The binder covered a surface of a Thalassobacter glyoxalase made of several strands and their neighbouring loops, where aromatic and aliphatic side chains lay alongside charged ones. It was an antibody Fv, numbered here sequentially along each chain.

Target sequence: MTFIPGTILWTELMTSDPHAAAAYYNRTAGWTVEEVDMGTGPYHVARIGDTMVAGIMGMPEGMEDVEPYWLSYIGVQDVDATAAEAEAAGATIIQPPFEVQGVGRMTILKDPFGAQIAYMTPSG

Starting design: VH: EVQLVESGGGLVQPGGSLRLSCAASEFNILDYFMSWVRQAPGKGLEWVSVIINFRGTNYADSVKGRFTISRDSSKNTLYLQMNSLRAEDTAVYYCARAKGVGFLLYWGQGTLVTVSS VL: DIQMTQPPSPLFASVGDRVTITCRASQSVSDKLAWYQQKPGKAPKLLIYKASNLESGVPSRFSGSGSETEFTLTISSLQPDDFATYYCQQAKKATFTFGQGTKVEIK

In silico complex, binder last:
Amino acid sequence: MTFIPGTILWTELMTSDPHAAAAYYNRTAGWTVEEVDMGTGPYHVARIGDTMVAGIMGMPEGMEDVEPYWLSYIGVQDVDATAAEAEAAGATIIQPPFEVQGVGRMTILKDPFGAQIAYMTPSG
Amino acid sequence: EVQLVESGGGLVQPGGSLRLSCAASEFNILDYFMSWVRQAPGKGLEWVSVIINFRGTNYADSVKGRFTISRDSSKNTLYLQMNSLRAEDTAVYYCARAKGVGFLLYWGQGTLVTVSS
Amino acid sequence: DIQMTQPPSPLFASVGDRVTITCRASQSVSDKLAWYQQKPGKAPKLLIYKASNLESGVPSRFSGSGSETEFTLTISSLQPDDFATYYCQQAKKATFTFGQGTKVEIK
């Protein structure tokens, strides 16, 4: 299966209390949440049945005082072109396009309205 | 029904390279954790590598730096690029789809890689 | 990496026996432990996940117990179809290591 450009391919919550968040979304959304240690600390994967639906993790290093937030990843055909177009349209680049080996290429922006969003081009 | 079909195995000399493929059907590989697991003839199972949705990849120490897991979303296919192959890499290579994170529910039939002079 | 240790193979048993296979982790894996069955020439089959949950379609004579570092797979009454090799595997760390396997053979 291919992805549909413009759709959200992944979303993840950064929060100070991933365990409490996992319990909350189990109760409110029916998510089954499983923890795995990625070598850099725990990552929590939410699923419905066998399908993964979201990630939950602790606040990134250096961001312990930031309010919890969701980061969504919009799938696009060419994340480098999209980042350039987004910046020309008033976005602020938080993280320029970078490669995640084997997974895809991503960028993290703040849109002109103040919201953080990611774009990605999956491998292939 | 969920199916995983490995291919690309064969005979290769030490120091050589191969790319294994795992064609997936009835699900989107972007939605699941996918792993490679190998089994040398007459030996036990050895986990090799995982691709963790949009968070990255991980590898067994025995293959780190030589093997690269990747996927092609347009072909719904998982890959294992194996470089600098050694005799101890001889094995049947399975791809597997996780139930959740790391409990491997669906397995392919395996593809044999033989590294020999 | 988390090392998973199973008793050396083979484990000899007769049809009808209660068979117990142990698995020890080098560090806590909480309940992130799976058991697999494998027959020659076949891919492994998931039996138990999260230490004690029976996968759909697996006979109820199989059960799992334990947590942290000590785990047990139990076959309450061994059937002819159960002569196979059994592997434990941890999923706490994303280096999903397996035990070396325990082969159950006819006595």
């Amino acid at each position: 299966m291919t992805f549909i450009p413009g759709t959200i391919l992944w979303t993840e919550l950064m929060t100070s209390d991933p365990h409490a968040a996992a319990a909350y979304y189990n109760r409110t959304a029916g998510w089954t949440v499983e923890e795995v240690d990625m070598g850099t600390g725990p990552y929590h994967v939410a699923r419905i049945g066998d399908t993964m639906v979201a990630g939950i993790m602790g606040m990134p290093e250096g961001m312990e005082d930031v309010e919890p937030y969701w980061l969504s990843y919009i799938g696009v055909q060419d994340v480098d072109a999209t980042a350039a177009e987004a910046e020309a349209a008033g976005a602020t680049i938080i993280q320029p396009p970078f490669e995640v080996q084997g997974v895809g290429r991503m960028t993290i922006l703040k849109d002109p309205f103040g919201a953080q969003i990611a774009y990605m081009t999956p491998s292939g | 029904e969920v199916q995983l079909v490995e291919s690309g195995g064969g005979l290769v000399q030490p120091g050589g390279s191969l790319r294994l493929s795992c064609a997936a059907s009835e699900f989107n590989i972007l939605d699941y954790f996918m792993s490679w697991v190998r089994q040398a003839p007459g030996k036990g199972l050895e986990w090799v590598s995982v691709i963790i949705n949009f968070r990255g990849t991980n590898y067994a120490d025995s293959v780190k730096g030589r093997f690269t897991i990747s996927r092609d979303s347009s072909k719904n296919t998982l890959y294992l690029q194996m470089n600098s192959l050694r005799a101890e890499d001889t094995a049947v290579y399975y791809c597997a789809r996780a139930k959740g994170v790391g409990f491997l529910l669906y397995w392919g039939q395996g593809t044999l890689v033989t590294v020999s002079s | 990496d988390i090392q998973m240790t199973q008793p050396p193979s083979p484990l000899f048993a007769s049809v009808g026996d209660r068979v117990t296979i142990t698995c020890r982790a080098s560090q806590s894996v909480s309940d992130k432990l799976a058991w697999y069955q494998q027959k020659p020439g076949k891919a492994p089959k998931l039996l138990i996940y999260k230490a004690s949950n029976l996968e759909s379609g697996v006979p109820s004579r199989f059960s799992g117990s334990g947590s942290e570092t000590e785990f047990t797979l139990t076959i309450s009454s061994l059937q002819p179809d159960d002569f196979a090799t059994y592997y434990c595997q941890q999923a706490k760390k994303a280096t999903f290591t397996f035990g070396q396997g325990t082969k159950v053979e006819i006595k």

All structures and outcomes came from computer modelling of the complex, and none was measured. Each candidate was made from the template, meaning the best design so far, and compared with it. Binder residues are labelled heavy or light; the others belong to the target.

The first candidate combined R to D at heavy position 55 with A to K at light position 91. It scored far below the template. Heavy R55 had formed a salt bridge with E12 and rested against Y43, while light A91 had only grazed E35 and V36. The altered binder could not be placed reliably. An aspartate facing E12 may have been repelled, but either swap could have been responsible.

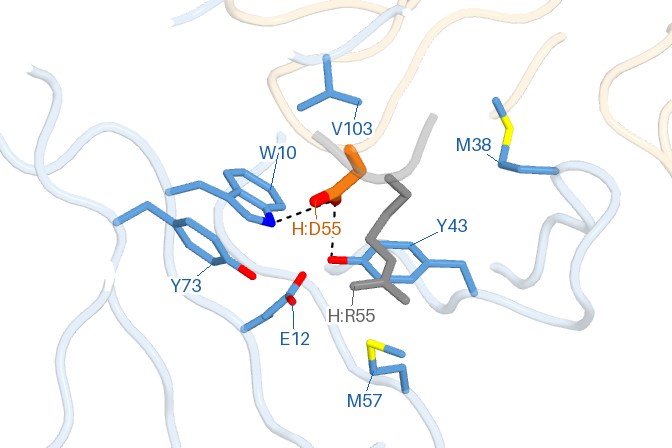
R to D at heavy 55 near target E12 and Y43, with the old side chain gray, the new one orange and target residues blue. Only one of the repeated predictions is pictured each time, with dashes for its possible hydrogen bonds; the text goes by what most predictions agree on, which may be fewer bonds.

With N to E at heavy position 53, computed binding went down. The asparagine had lain against W10 and M52, whereas the glutamate found no lasting partner. A charge was probably ill suited to those nonpolar neighbours.

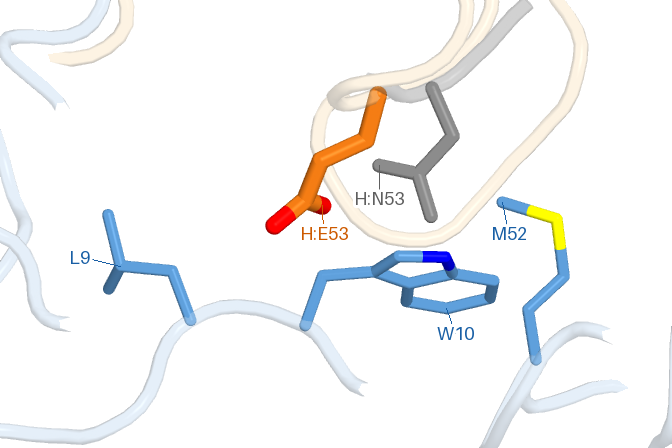
N to E at heavy 53, with target L9, W10 and M52.

Swapping N to F at heavy position 53 sent computed binding sharply up. The phenylalanine packed against W10, and next door heavy F54 gave up L9 for Y43 and V45. A hydrophobic side chain apparently suited the tryptophan better than a polar one. This candidate became the template.

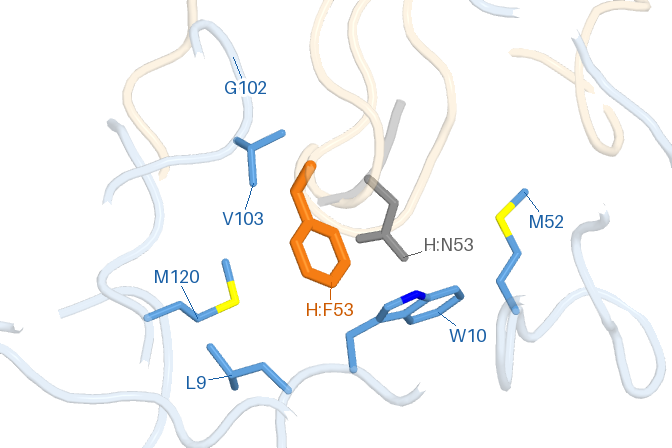
N to F at heavy 53, with target L9, W10 and M52.

G to N at heavy position 100 left the score about level. The asparagine leaned on R47, which the glycine had only brushed, but heavy V101 lost its backbone hydrogen bond to E34. Gains and losses may have cancelled, and the glycine stayed.

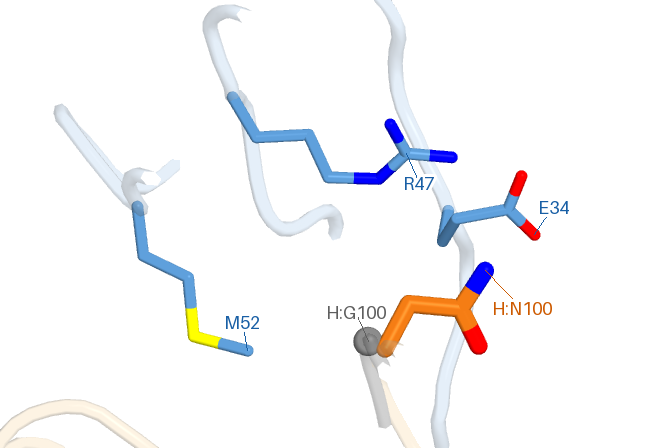
G to N at heavy 100, with target E34, R47 and M52.

The next candidate paired Y to N at heavy position 32 with V to E at heavy position 101, and scored above the template. Position 32 made little contact before or after. At 101, the glutamate retained the valine's packing and backbone hydrogen bond with E34, lost V36, and added a hydrogen bond to the backbone of E35. That bond may have helped, although neither swap was tested alone. Both were carried forward.

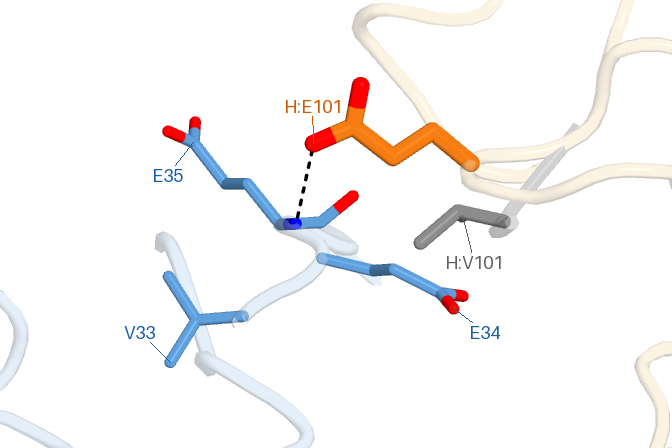
V to E at heavy 101, with the old binder laid onto the new pose beside target V33, E34 and E35.

Computed binding fell steeply with F to Y at heavy position 54. The phenylalanine had nestled among W10, Y73, V103 and M120; the tyrosine packed only against L9 and W10. This largely nonpolar hollow seemed unable to accommodate the extra hydroxyl.

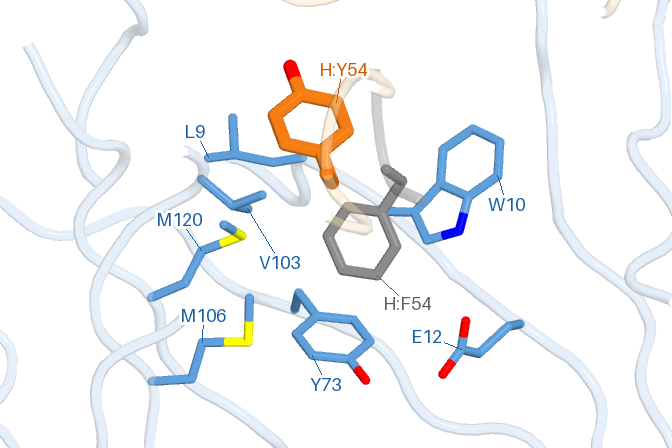
F to Y at heavy 54, with target L9, W10, Y73, V103 and M120.

G to Q at heavy position 56, together with K to N at light position 32, scored far below the template. The glycine had sat just within reach of M38 and the stretch from Q101 to V103, and the lysine had lain against E35. No dependable pose emerged afterwards. Crowding at heavy 56 and the loss of a positive charge beside E35 were both plausible causes.

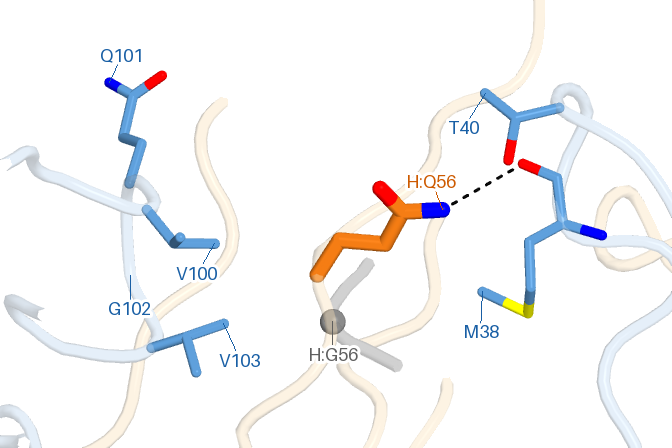
G to Q at heavy 56, with target M38, Q101, G102 and V103.

A candidate with V to L at heavy position 50 roughly matched the template. The longer leucine turned a glancing contact with M38 into real packing, but this brought no evident benefit and was not kept.

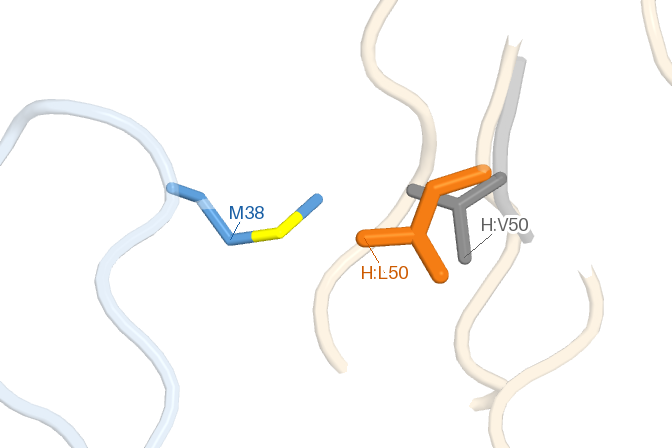
V to L at heavy 50, with target M38.

For N to M at heavy position 58, computed binding hardly moved. A hydrogen bond to the backbone of M38 gave way to packing against that residue, apparently an even trade. The template remained as it was.

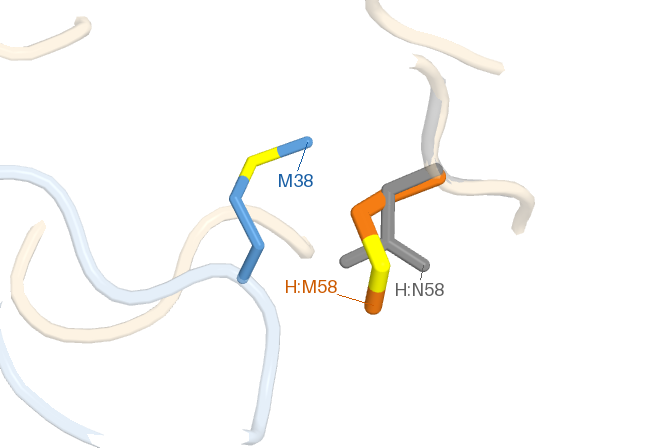
N to M at heavy 58, with target M38.

I to F at heavy position 52 drove computed binding far down. The isoleucine had rested on V36, while the ring lay against W10 and M52 instead, and heavy N58 lost its hydrogen bond to M38. The added bulk may have disturbed the fit of the whole loop.

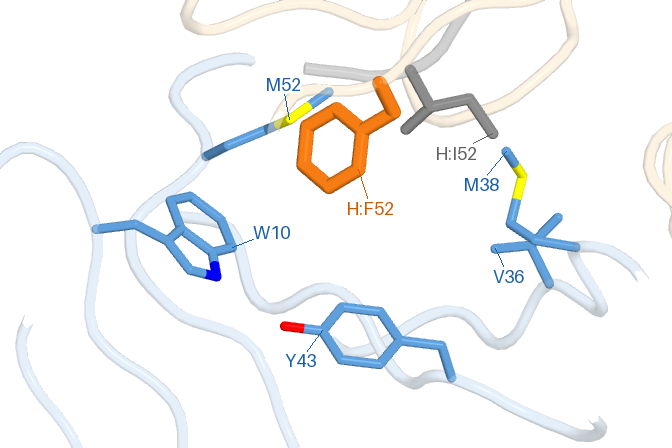
I to F at heavy 52, with target W10, V36 and M52.

When F to L at heavy position 53 was combined with R to I at heavy position 55, computed binding went up. The leucine packed against W10 and M52, where the phenylalanine had met M1 and W10. The isoleucine kept the arginine's contacts with M38 and Y43 and added W10 and V45. The arginine had no longer been bridging to E12 in this template, so a branched hydrophobic side chain plausibly served better there, though the credit could not be divided. The pair entered the template.

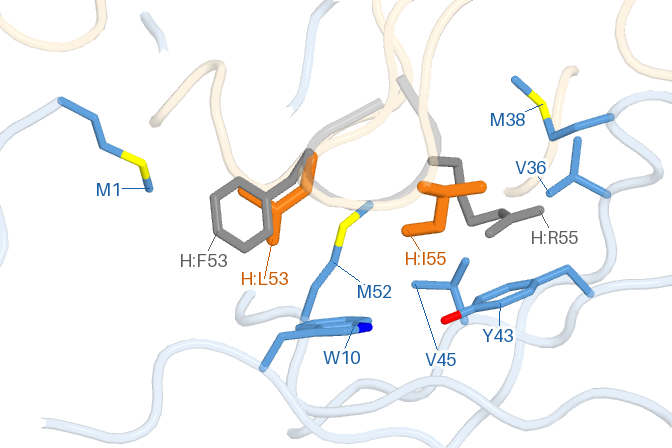
R to I at heavy 55 and F to L at heavy 53, with target W10, M38, Y43, V45 and M52.

The candidate carrying T to R at heavy position 57 scored below the template. The threonine had packed against Q101 and hydrogen bonded to both its side chain and its backbone. The arginine reached instead to G102, S123 and G124, and heavy L53 came away from W10. Bonds from a long, flexible side chain seemingly did not repay the loss of that compact fit.

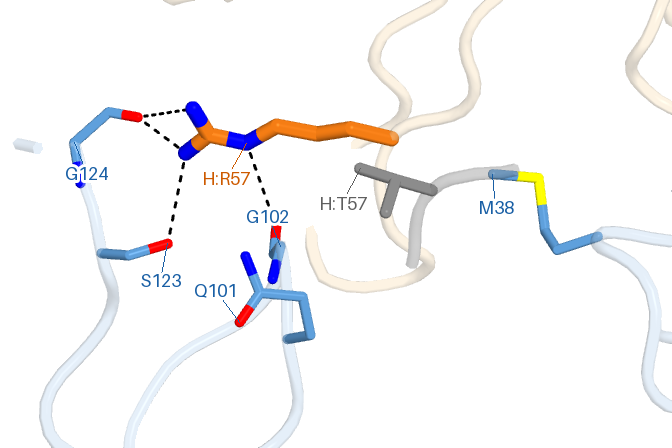
T to R at heavy 57, with target Q101, G102, S123 and G124.

G to P at heavy position 100 plus E to P at heavy position 101 lowered computed binding. The prolines packed against E34, R47 and V36, but the hydrogen bonds from 101 to E34 and E35 vanished, as did the contacts of heavy D31 with R47, T51 and M52. Proline lacks a backbone NH and stiffens a loop, which could explain the decline without singling out either swap.

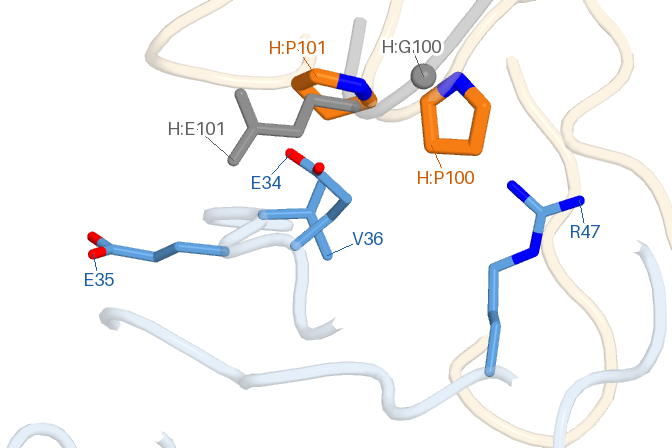
G to P at heavy 100 and E to P at heavy 101, with target E34, E35, V36 and R47.

L to F at heavy position 53 with G to L at heavy position 100 scored about even with the template. The phenylalanine traded W10 and M52 for M1, while the new leucine packed against E34, which the glycine had merely skimmed. The effects may have been small or offsetting, and neither swap was kept.

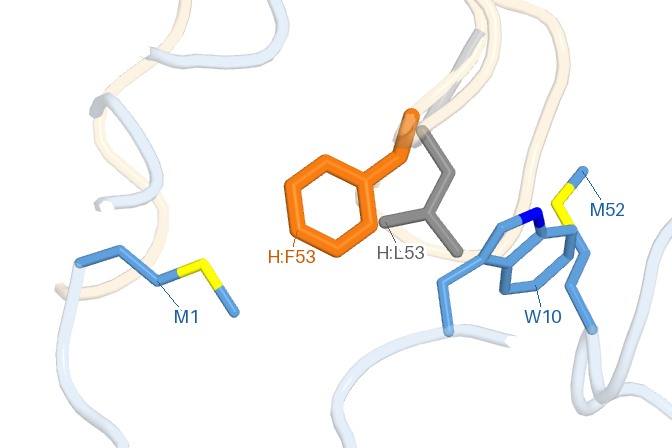
L to F at heavy 53, with target M1, W10 and M52.

The best design overall therefore differed from the start in the heavy chain alone: Y to N at 32, N to L at 53, R to I at 55 and V to E at 101. It scored far above the starting design, with a confidently predicted interface.

Final design: VH: EVQLVESGGGLVQPGGSLRLSCAASEFNILDNFMSWVRQAPGKGLEWVSVIILFIGTNYADSVKGRFTISRDSSKNTLYLQMNSLRAEDTAVYYCARAKGEGFLLYWGQGTLVTVSS VL: DIQMTQPPSPLFASVGDRVTITCRASQSVSDKLAWYQQKPGKAPKLLIYKASNLESGVPSRFSGSGSETEFTLTISSLQPDDFATYYCQQAKKATFTFGQGTKVEIK

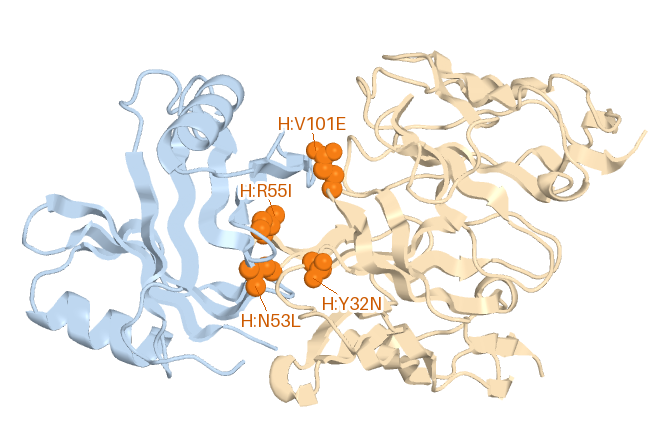
The whole final complex, with the target pale blue, the binder pale orange and the changed side chains as orange spheres.

The predictions favored a hydrophobic core built from heavy 52 to 55 over the target's W10, V36, M38, Y43, V45 and M52. That meant isoleucine at 52, leucine or phenylalanine at 53, phenylalanine at 54 reaching V103 and M120, and isoleucine at 55, with heavy F33 alongside. Around this core they favored polar anchors: heavy T57 on Q101, heavy E101 on E34 and E35, and light K32 paired with E35.

They disfavored a ring at heavy 52, a negative charge at 53, a hydroxyl on the ring at 54 and arginine at 57. Aspartate at heavy 55, lysine at light 91, glutamine at heavy 56, asparagine at light 32 and prolines at heavy 100 and 101 were suspect, though seen only in pairs. Extra packing at heavy 50, 58 or 100 brought no predicted gain.